# Minibinder mutations against Streptococcus glyoxalase

The target is glyoxalase from Streptococcus.

Target sequence: MFHKDFSIMLYSSDVLADKTFWQAIGFTITDKEDLMGYPTFDMKVDATSPVTFTVFDLEFIKQVSPEVANHQPSILFETEHLAELHSNIKAHAPAIGDIQDQPFRNFNFQAPSGHYYAVKEK

Starting minibinder: SNFARAEKQVADMEKVYKKLGGKKGKKALAKMFKKIIAKYNKKQKSLQDQIEALLEAGEKDSPKAKSLKAQLEAARAEKQAFFFQFAELWDKYQ

Backbone model:
Amino acid sequence: MFHKDFSIMLYSSDVLADKTFWQAIGFTITDKEDLMGYPTFDMKVDATSPVTFTVFDLEFIKQVSPEVANHQPSILFETEHLAELHSNIKAHAPAIGDIQDQPFRNFNFQAPSGHYYAVKEK
Amino acid sequence: SNFARAEKQVADMEKVYKKLGGKKGKKALAKMFKKIIAKYNKKQKSLQDQIEALLEAGEKDSPKAKSLKAQLEAARAEKQAFFFQFAELWDKYQ
């Protein structure tokens, strides 16, 4: 059967900018040695999360596995503090949507990688 | 079986690292990784070219095309298994 711990792979066009961004909005960062000269890091929504996001450099992925370089999972984060989180992300994100009320309170934002993420209120 | 080859490749790479250690070991891992990835990518390109030729011939749903597509997916899955096991090995010896 599946173990509760698992990893999600993200491919970033600017790993260092991503690391700064995700840390600034509250993620727990684990620094890692460069992978064959390419920056990489792990992150979790908090230290107790069973899910690890492993961020790889997009240029490295293009060399190794170009067939997956454009793949990005659709991720919906949740928060009990939507307005506060929205304000914090707005200060750091390249782009952010306004809070929407339907069907529930939510917004989207863009990370420095260029990828978009969604957040809903819990 | 597809993942057994990936596991053996990573295990053999770890044995090489343990003999060399340090920066020499990491350089050997990088060199071995590049060679193995090149082999996977060459196999994938060959399969992709054969599939494209069948598509151009109007045979996209033939038994041969279905077999080649299955082989391509298996090769991609094996490369992915190798890559993630290698990344784990790389992080083990920092």

All structures and binding effects described here come from prediction rather than measurement.

## F33I and F84L

With F33I and F84L together, the candidate scores far below the starting design, which remains the reference. Binder F33, in helix 2, lies against target M36, F60 and V64, while F84, in helix 3, meets target M9. The candidate cannot be placed reliably on the target. Smaller aliphatic side chains may underfill the space these rings occupy, although either mutation could be responsible.

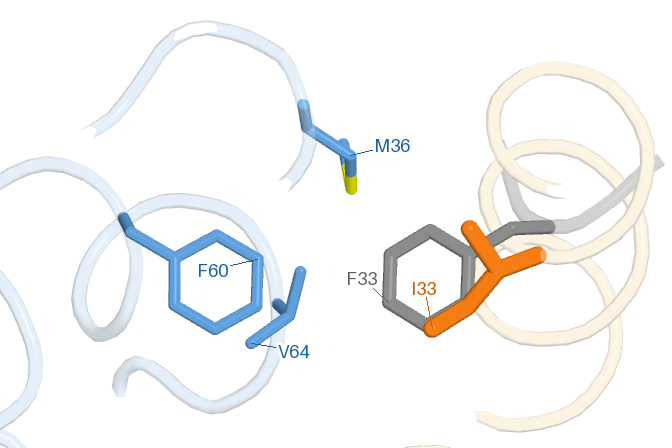
F33I beside target M36, F60 and V64, with the old side chain gray, the new one orange and target residues blue. The close-ups each come from a single predicted structure, whose polar contacts are dashed; only those that persist from model to model count as bonds in the text.

## D91M

Predicted affinity rises with D91M, and this candidate becomes the reference. In helix 3, the aspartate forms a salt bridge with target K32. Methionine gives that up but packs against K32, E33 and L35, while binder F83 loses touch with target I61. Broader nonpolar contact with this target loop appears to be worth more than the charge pair.

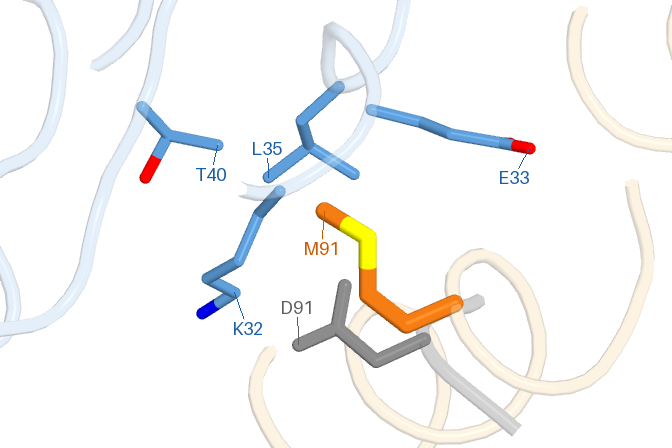
D91M with target K32, E33, L35 and T40.

## L54A and K79F

The predicted effect of L54A with K79F is strongly negative, so the reference stays. Binder K79, in helix 3, hydrogen-bonds to target S65 and the V64 backbone and forms a salt bridge with E67. Phenylalanine can make none of these bonds, and no dependable binding mode emerges. L54 has no stable target contact, but shortening it could also contribute by destabilizing the binder's fold.

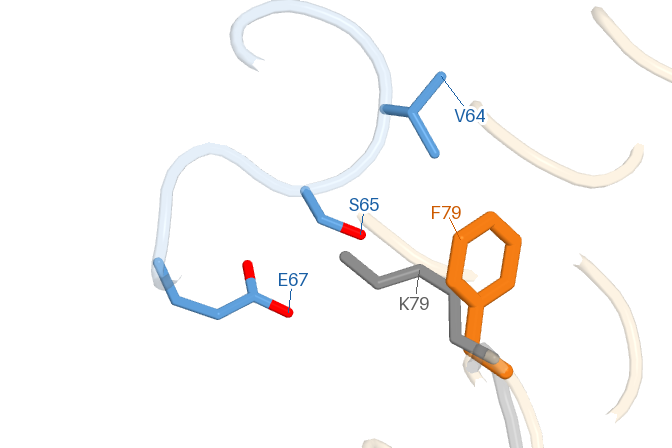
K79F overlaid on the reference pose, near target V64, S65 and E67.

## K34R and A87V

Combining K34R and A87V gives a predicted gain, and both are carried forward. In helix 2, arginine rests on target M36 as lysine did. In helix 3, A87 only grazes target L35, whereas valine reaches F56; binder M91 meanwhile loses its L35 contact. Better hydrophobic filling by valine is a plausible explanation, but neither mutation is tested alone.

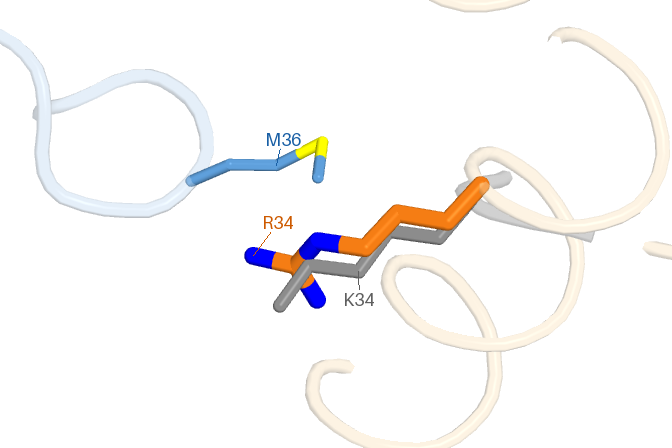
K34R next to target M36.

## N41Q and Y93H

The candidate carrying N41Q and Y93H ranks about level with the reference and is not kept. Binder N41, in helix 2, hydrogen-bonds to the backbone of target V64, and the longer glutamine also reaches that of Q63. Position 93, in the binder's terminal loop, skims target E33 with either ring. The added bonding brings no evident net benefit.

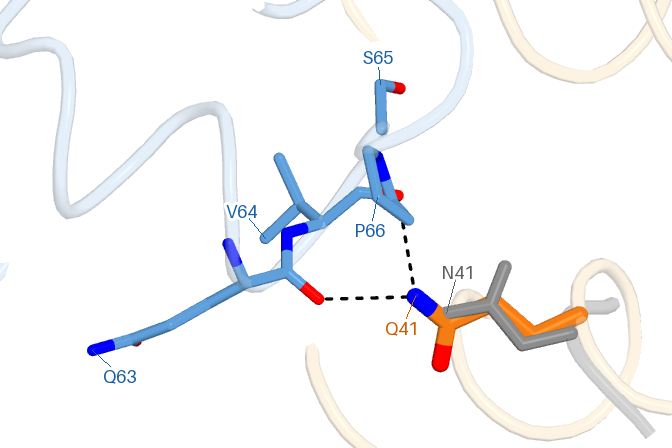
N41Q with target Q63, V64, S65 and P66.

## I37E and W90L

A large predicted loss follows I37E with W90L, and both are discarded. Binder I37 sits against target V64. W90, in helix 3, covers target L35 and M36 and hydrogen-bonds to the D34 backbone. The modelled complex becomes too uncertain to assign new contacts. Glutamate brings charge to a nonpolar spot, and leucine lacks tryptophan's breadth and ring NH, so either could be damaging.

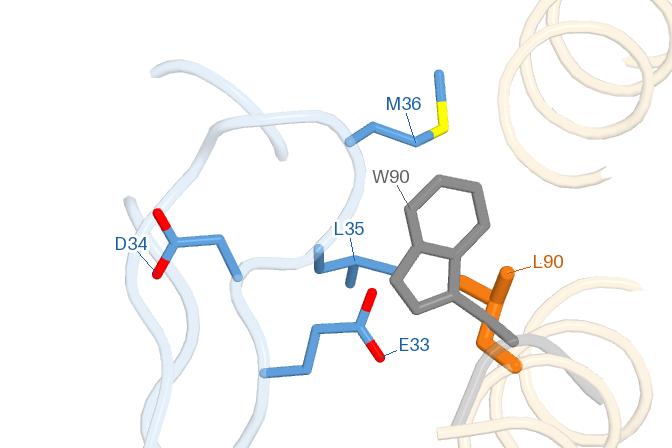
W90L overlaid on the reference pose, near target E33, D34, L35 and M36.

## R34W and A81V

With R34W and A81V, the candidate scores above the reference and replaces it. Arginine at binder position 34 contacts only target M36, whereas tryptophan spreads across M36, F60, Q63 and V64. Position 81, in helix 3, makes no lasting target contact before or after. The indole's coverage of a largely hydrophobic patch is the likelier cause, though a contribution from V81 cannot be excluded.

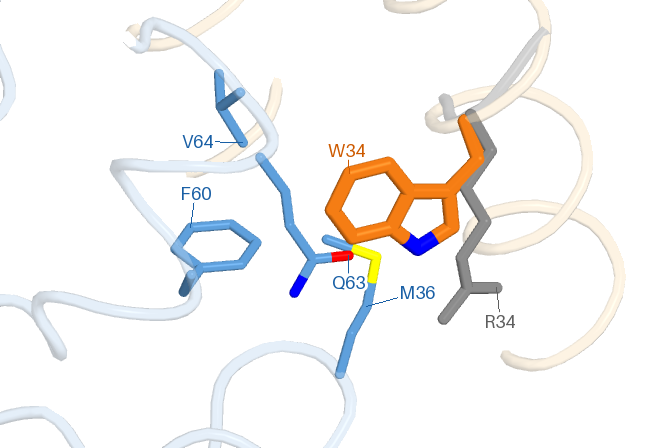
R34W against target M36, F60, Q63 and V64.

## Q44N and F86Y

Q44N with F86Y leaves predicted affinity essentially unchanged, and the reference stands. Binder Q44, in helix 2, brushes target E67, and the shorter asparagine loses that marginal contact. In helix 3, tyrosine at 86 leans on target M36 just as phenylalanine does, with no new bond from its hydroxyl.

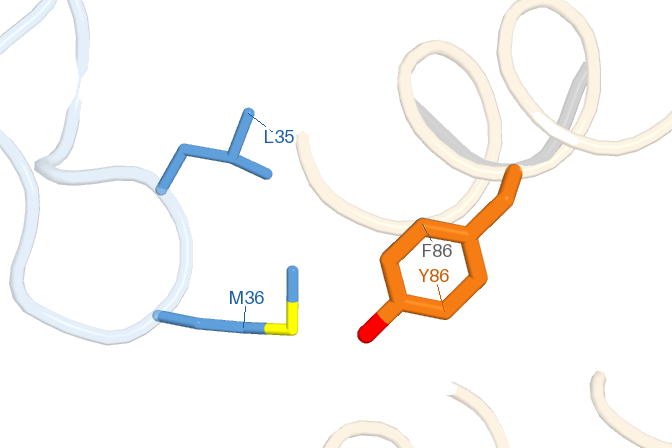
F86Y beside target L35 and M36.

## I37V

The predicted effect of I37V is neutral, so isoleucine is retained. Both branched side chains contact target V64 from helix 2, suggesting that isoleucine's extra carbon is dispensable as long as this nonpolar contact survives.

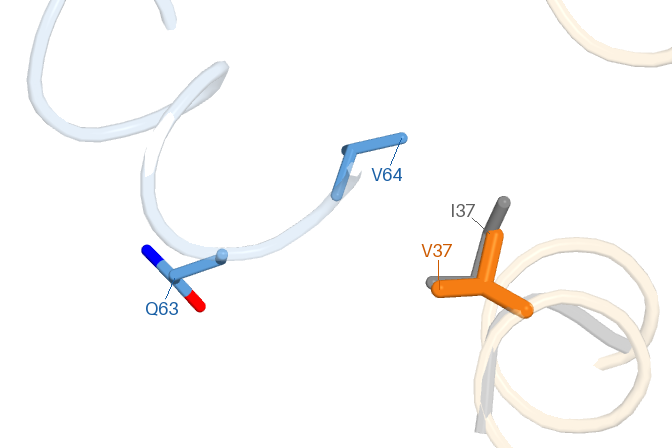
I37V near target Q63 and V64.

## W34K and M91E

Together, W34K and M91E rank worse than the reference and are dropped. Lysine at 34 keeps target M36 but gives up F60, Q63 and V64. Glutamate at 91 restores a salt bridge to target K32 but no longer packs against E33. Binder V87, which in the current reference rests on target L35, loses that contact too. The two effects cannot be separated, but the result again suggests that packing outweighs charge at these sites.

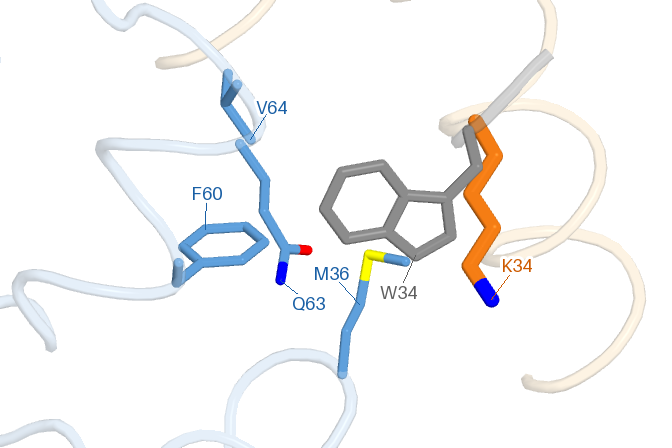
W34K with target M36, F60, Q63 and V64.

## Q94H

Q94H scores about the same as the reference and is not adopted. The binder's last residue makes only glancing contact with target E33 as either glutamine or histidine, which probably leaves its identity of little consequence.

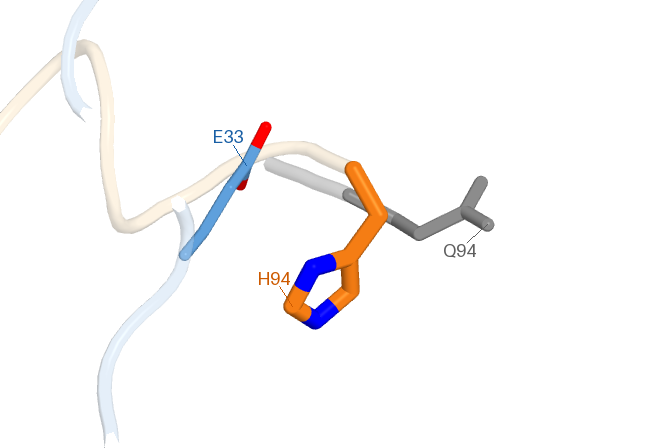
Q94H beside target E33.

## E88D

Predicted affinity holds steady with E88D, and the reference is unchanged. The mutation shortens an acidic side chain in helix 3 while preserving its charge, and neither form engages the target consistently.

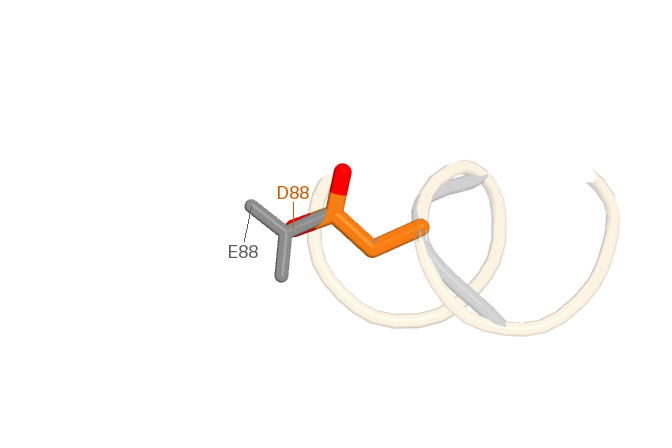
E88D, with no target residue close enough to be drawn.

## Q44F and V87L

Predicted affinity falls with Q44F and V87L, so neither is carried forward. Phenylalanine at 44 presses on target E67, which glutamine only brushes. Leucine at 87 keeps target L35 and adds F56, while binder M91 loses contact with target E33. The added packing does not explain the loss. A nonpolar ring may suit the acidic E67 poorly, or leucine may crowd its neighbors.

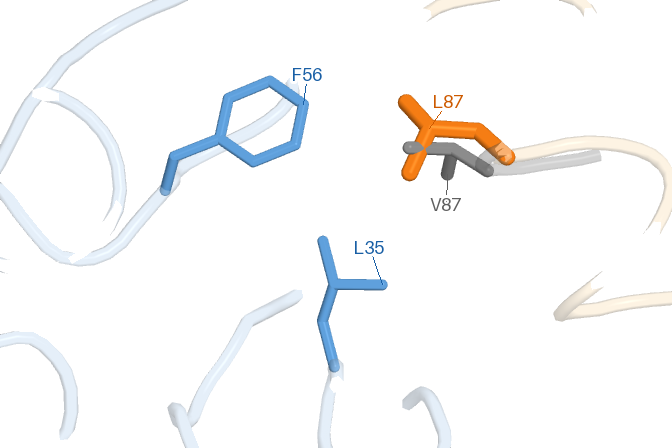
V87L with target L35 and F56.

## A30S

A30S yields neither a predicted gain nor a loss, and alanine stays. Both residues sit against target M36 from helix 2. Serine is probably small enough to fit the same space, and its hydroxyl gains no bond to the target.

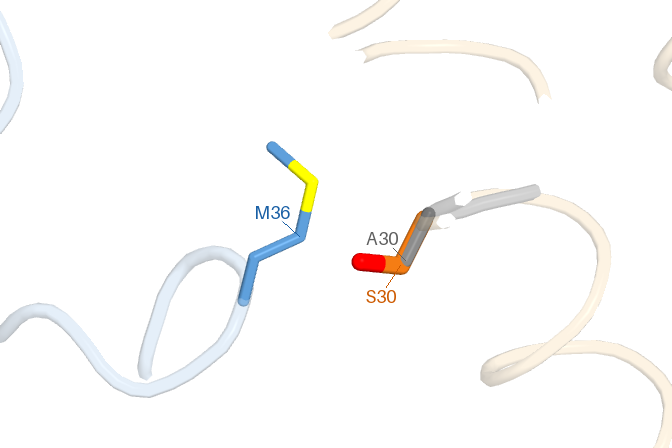
A30S next to target M36.

## F33I and F83Y

The pairing of F33I and F83Y ranks far worse than the reference and is set aside. Isoleucine at 33 retains target M36 but loses F60 and V64. Tyrosine at 83, in helix 3, retains target F60 and V64 but loses F56. Binder F86 picks up target F60, yet the hydrogen bonds from binder N41 to the target V64 backbone and from K79 to target S65 disappear.

The hydrophobic center seems to rearrange at the expense of its polar rim. Both candidates containing F33I show large predicted losses, which implicates that mutation without isolating it; a hydroxyl at 83 may also be costly in such nonpolar surroundings.

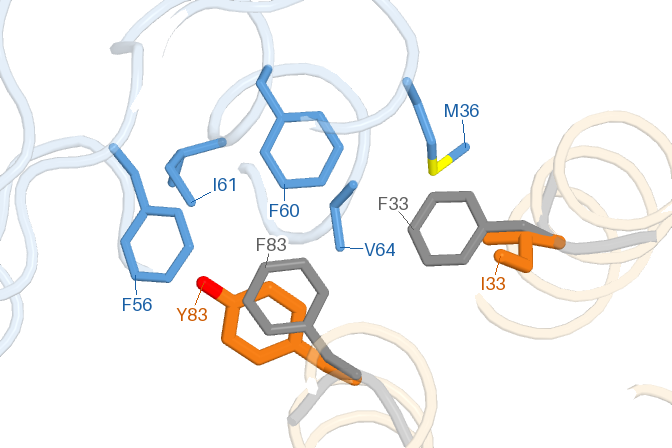
F83Y and F33I among target M36, F56, F60, I61 and V64.

## R76A and F86Y

With R76A and F86Y, the ranking hardly moves, and the reference is retained. Binder R76, in helix 3, lies along target E67, which alanine scarcely reaches. Binder Q44 gains a hydrogen bond to E67, perhaps compensating. Tyrosine at 86 again preserves contact with target M36.

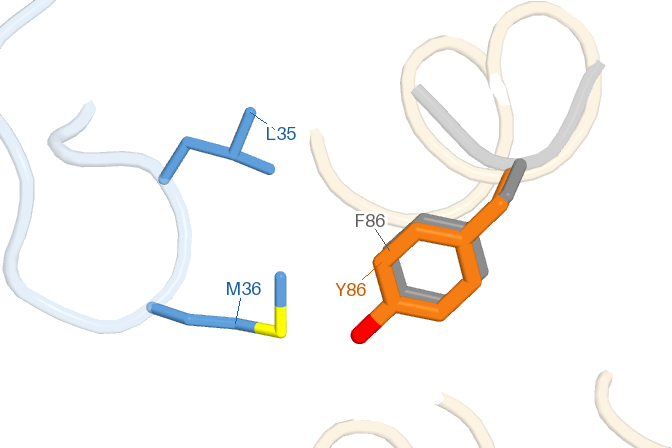
F86Y near target L35 and M36.

## Final design and target preferences

The best design overall is the reference established by R34W and A81V. It differs from the start by K34W, A81V, A87V and D91M, ranks far better, and has a confidently predicted interface.

Final sequence: SNFARAEKQVADMEKVYKKLGGKKGKKALAKMFWKIIAKYNKKQKSLQDQIEALLEAGEKDSPKAKSLKAQLEAARAEKQVFFFQFVELWMKYQ

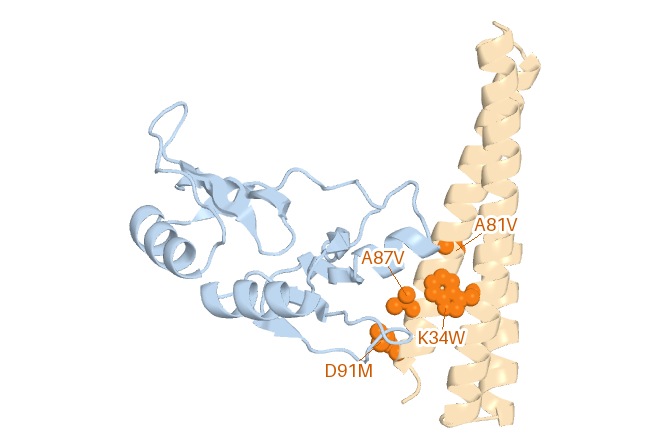
The final complex, with the target pale blue, the binder pale orange and side chains that differ from the start as orange spheres.

The predictions favor broad hydrophobic coverage of target L35, M36, F56, F60 and V64. Binder F33, W34 and F83 supply aromatic rings at the center, and W90 adds both packing and a hydrogen bond to the target D34 backbone. Binder F84 covers target M9. Around these, the preference is for a branched nonpolar residue at 37, a compact one such as valine at 87, and methionine over aspartate at 91, the only predicted gain traced to a single mutation.

At the polar rim, the best-ranked design keeps an amide at 41 for the backbone of target Q63 and V64, and lysine at 79 for target V64, S65 and E67. Binder K26 also pairs with target E33, though it is never varied. Positions 30, 86, 88, 93 and 94 appear to accept the modest substitutions tried, and R76 seems dispensable.

The predictions argue against shrinking the aromatic residues, adding charge or a hydroxyl to the hydrophobic center, removing the polar group at 79, or adding bulk at 44 and 87 merely to make more contact. Each of these cautions rests on paired mutations, so the individual costs remain inferred.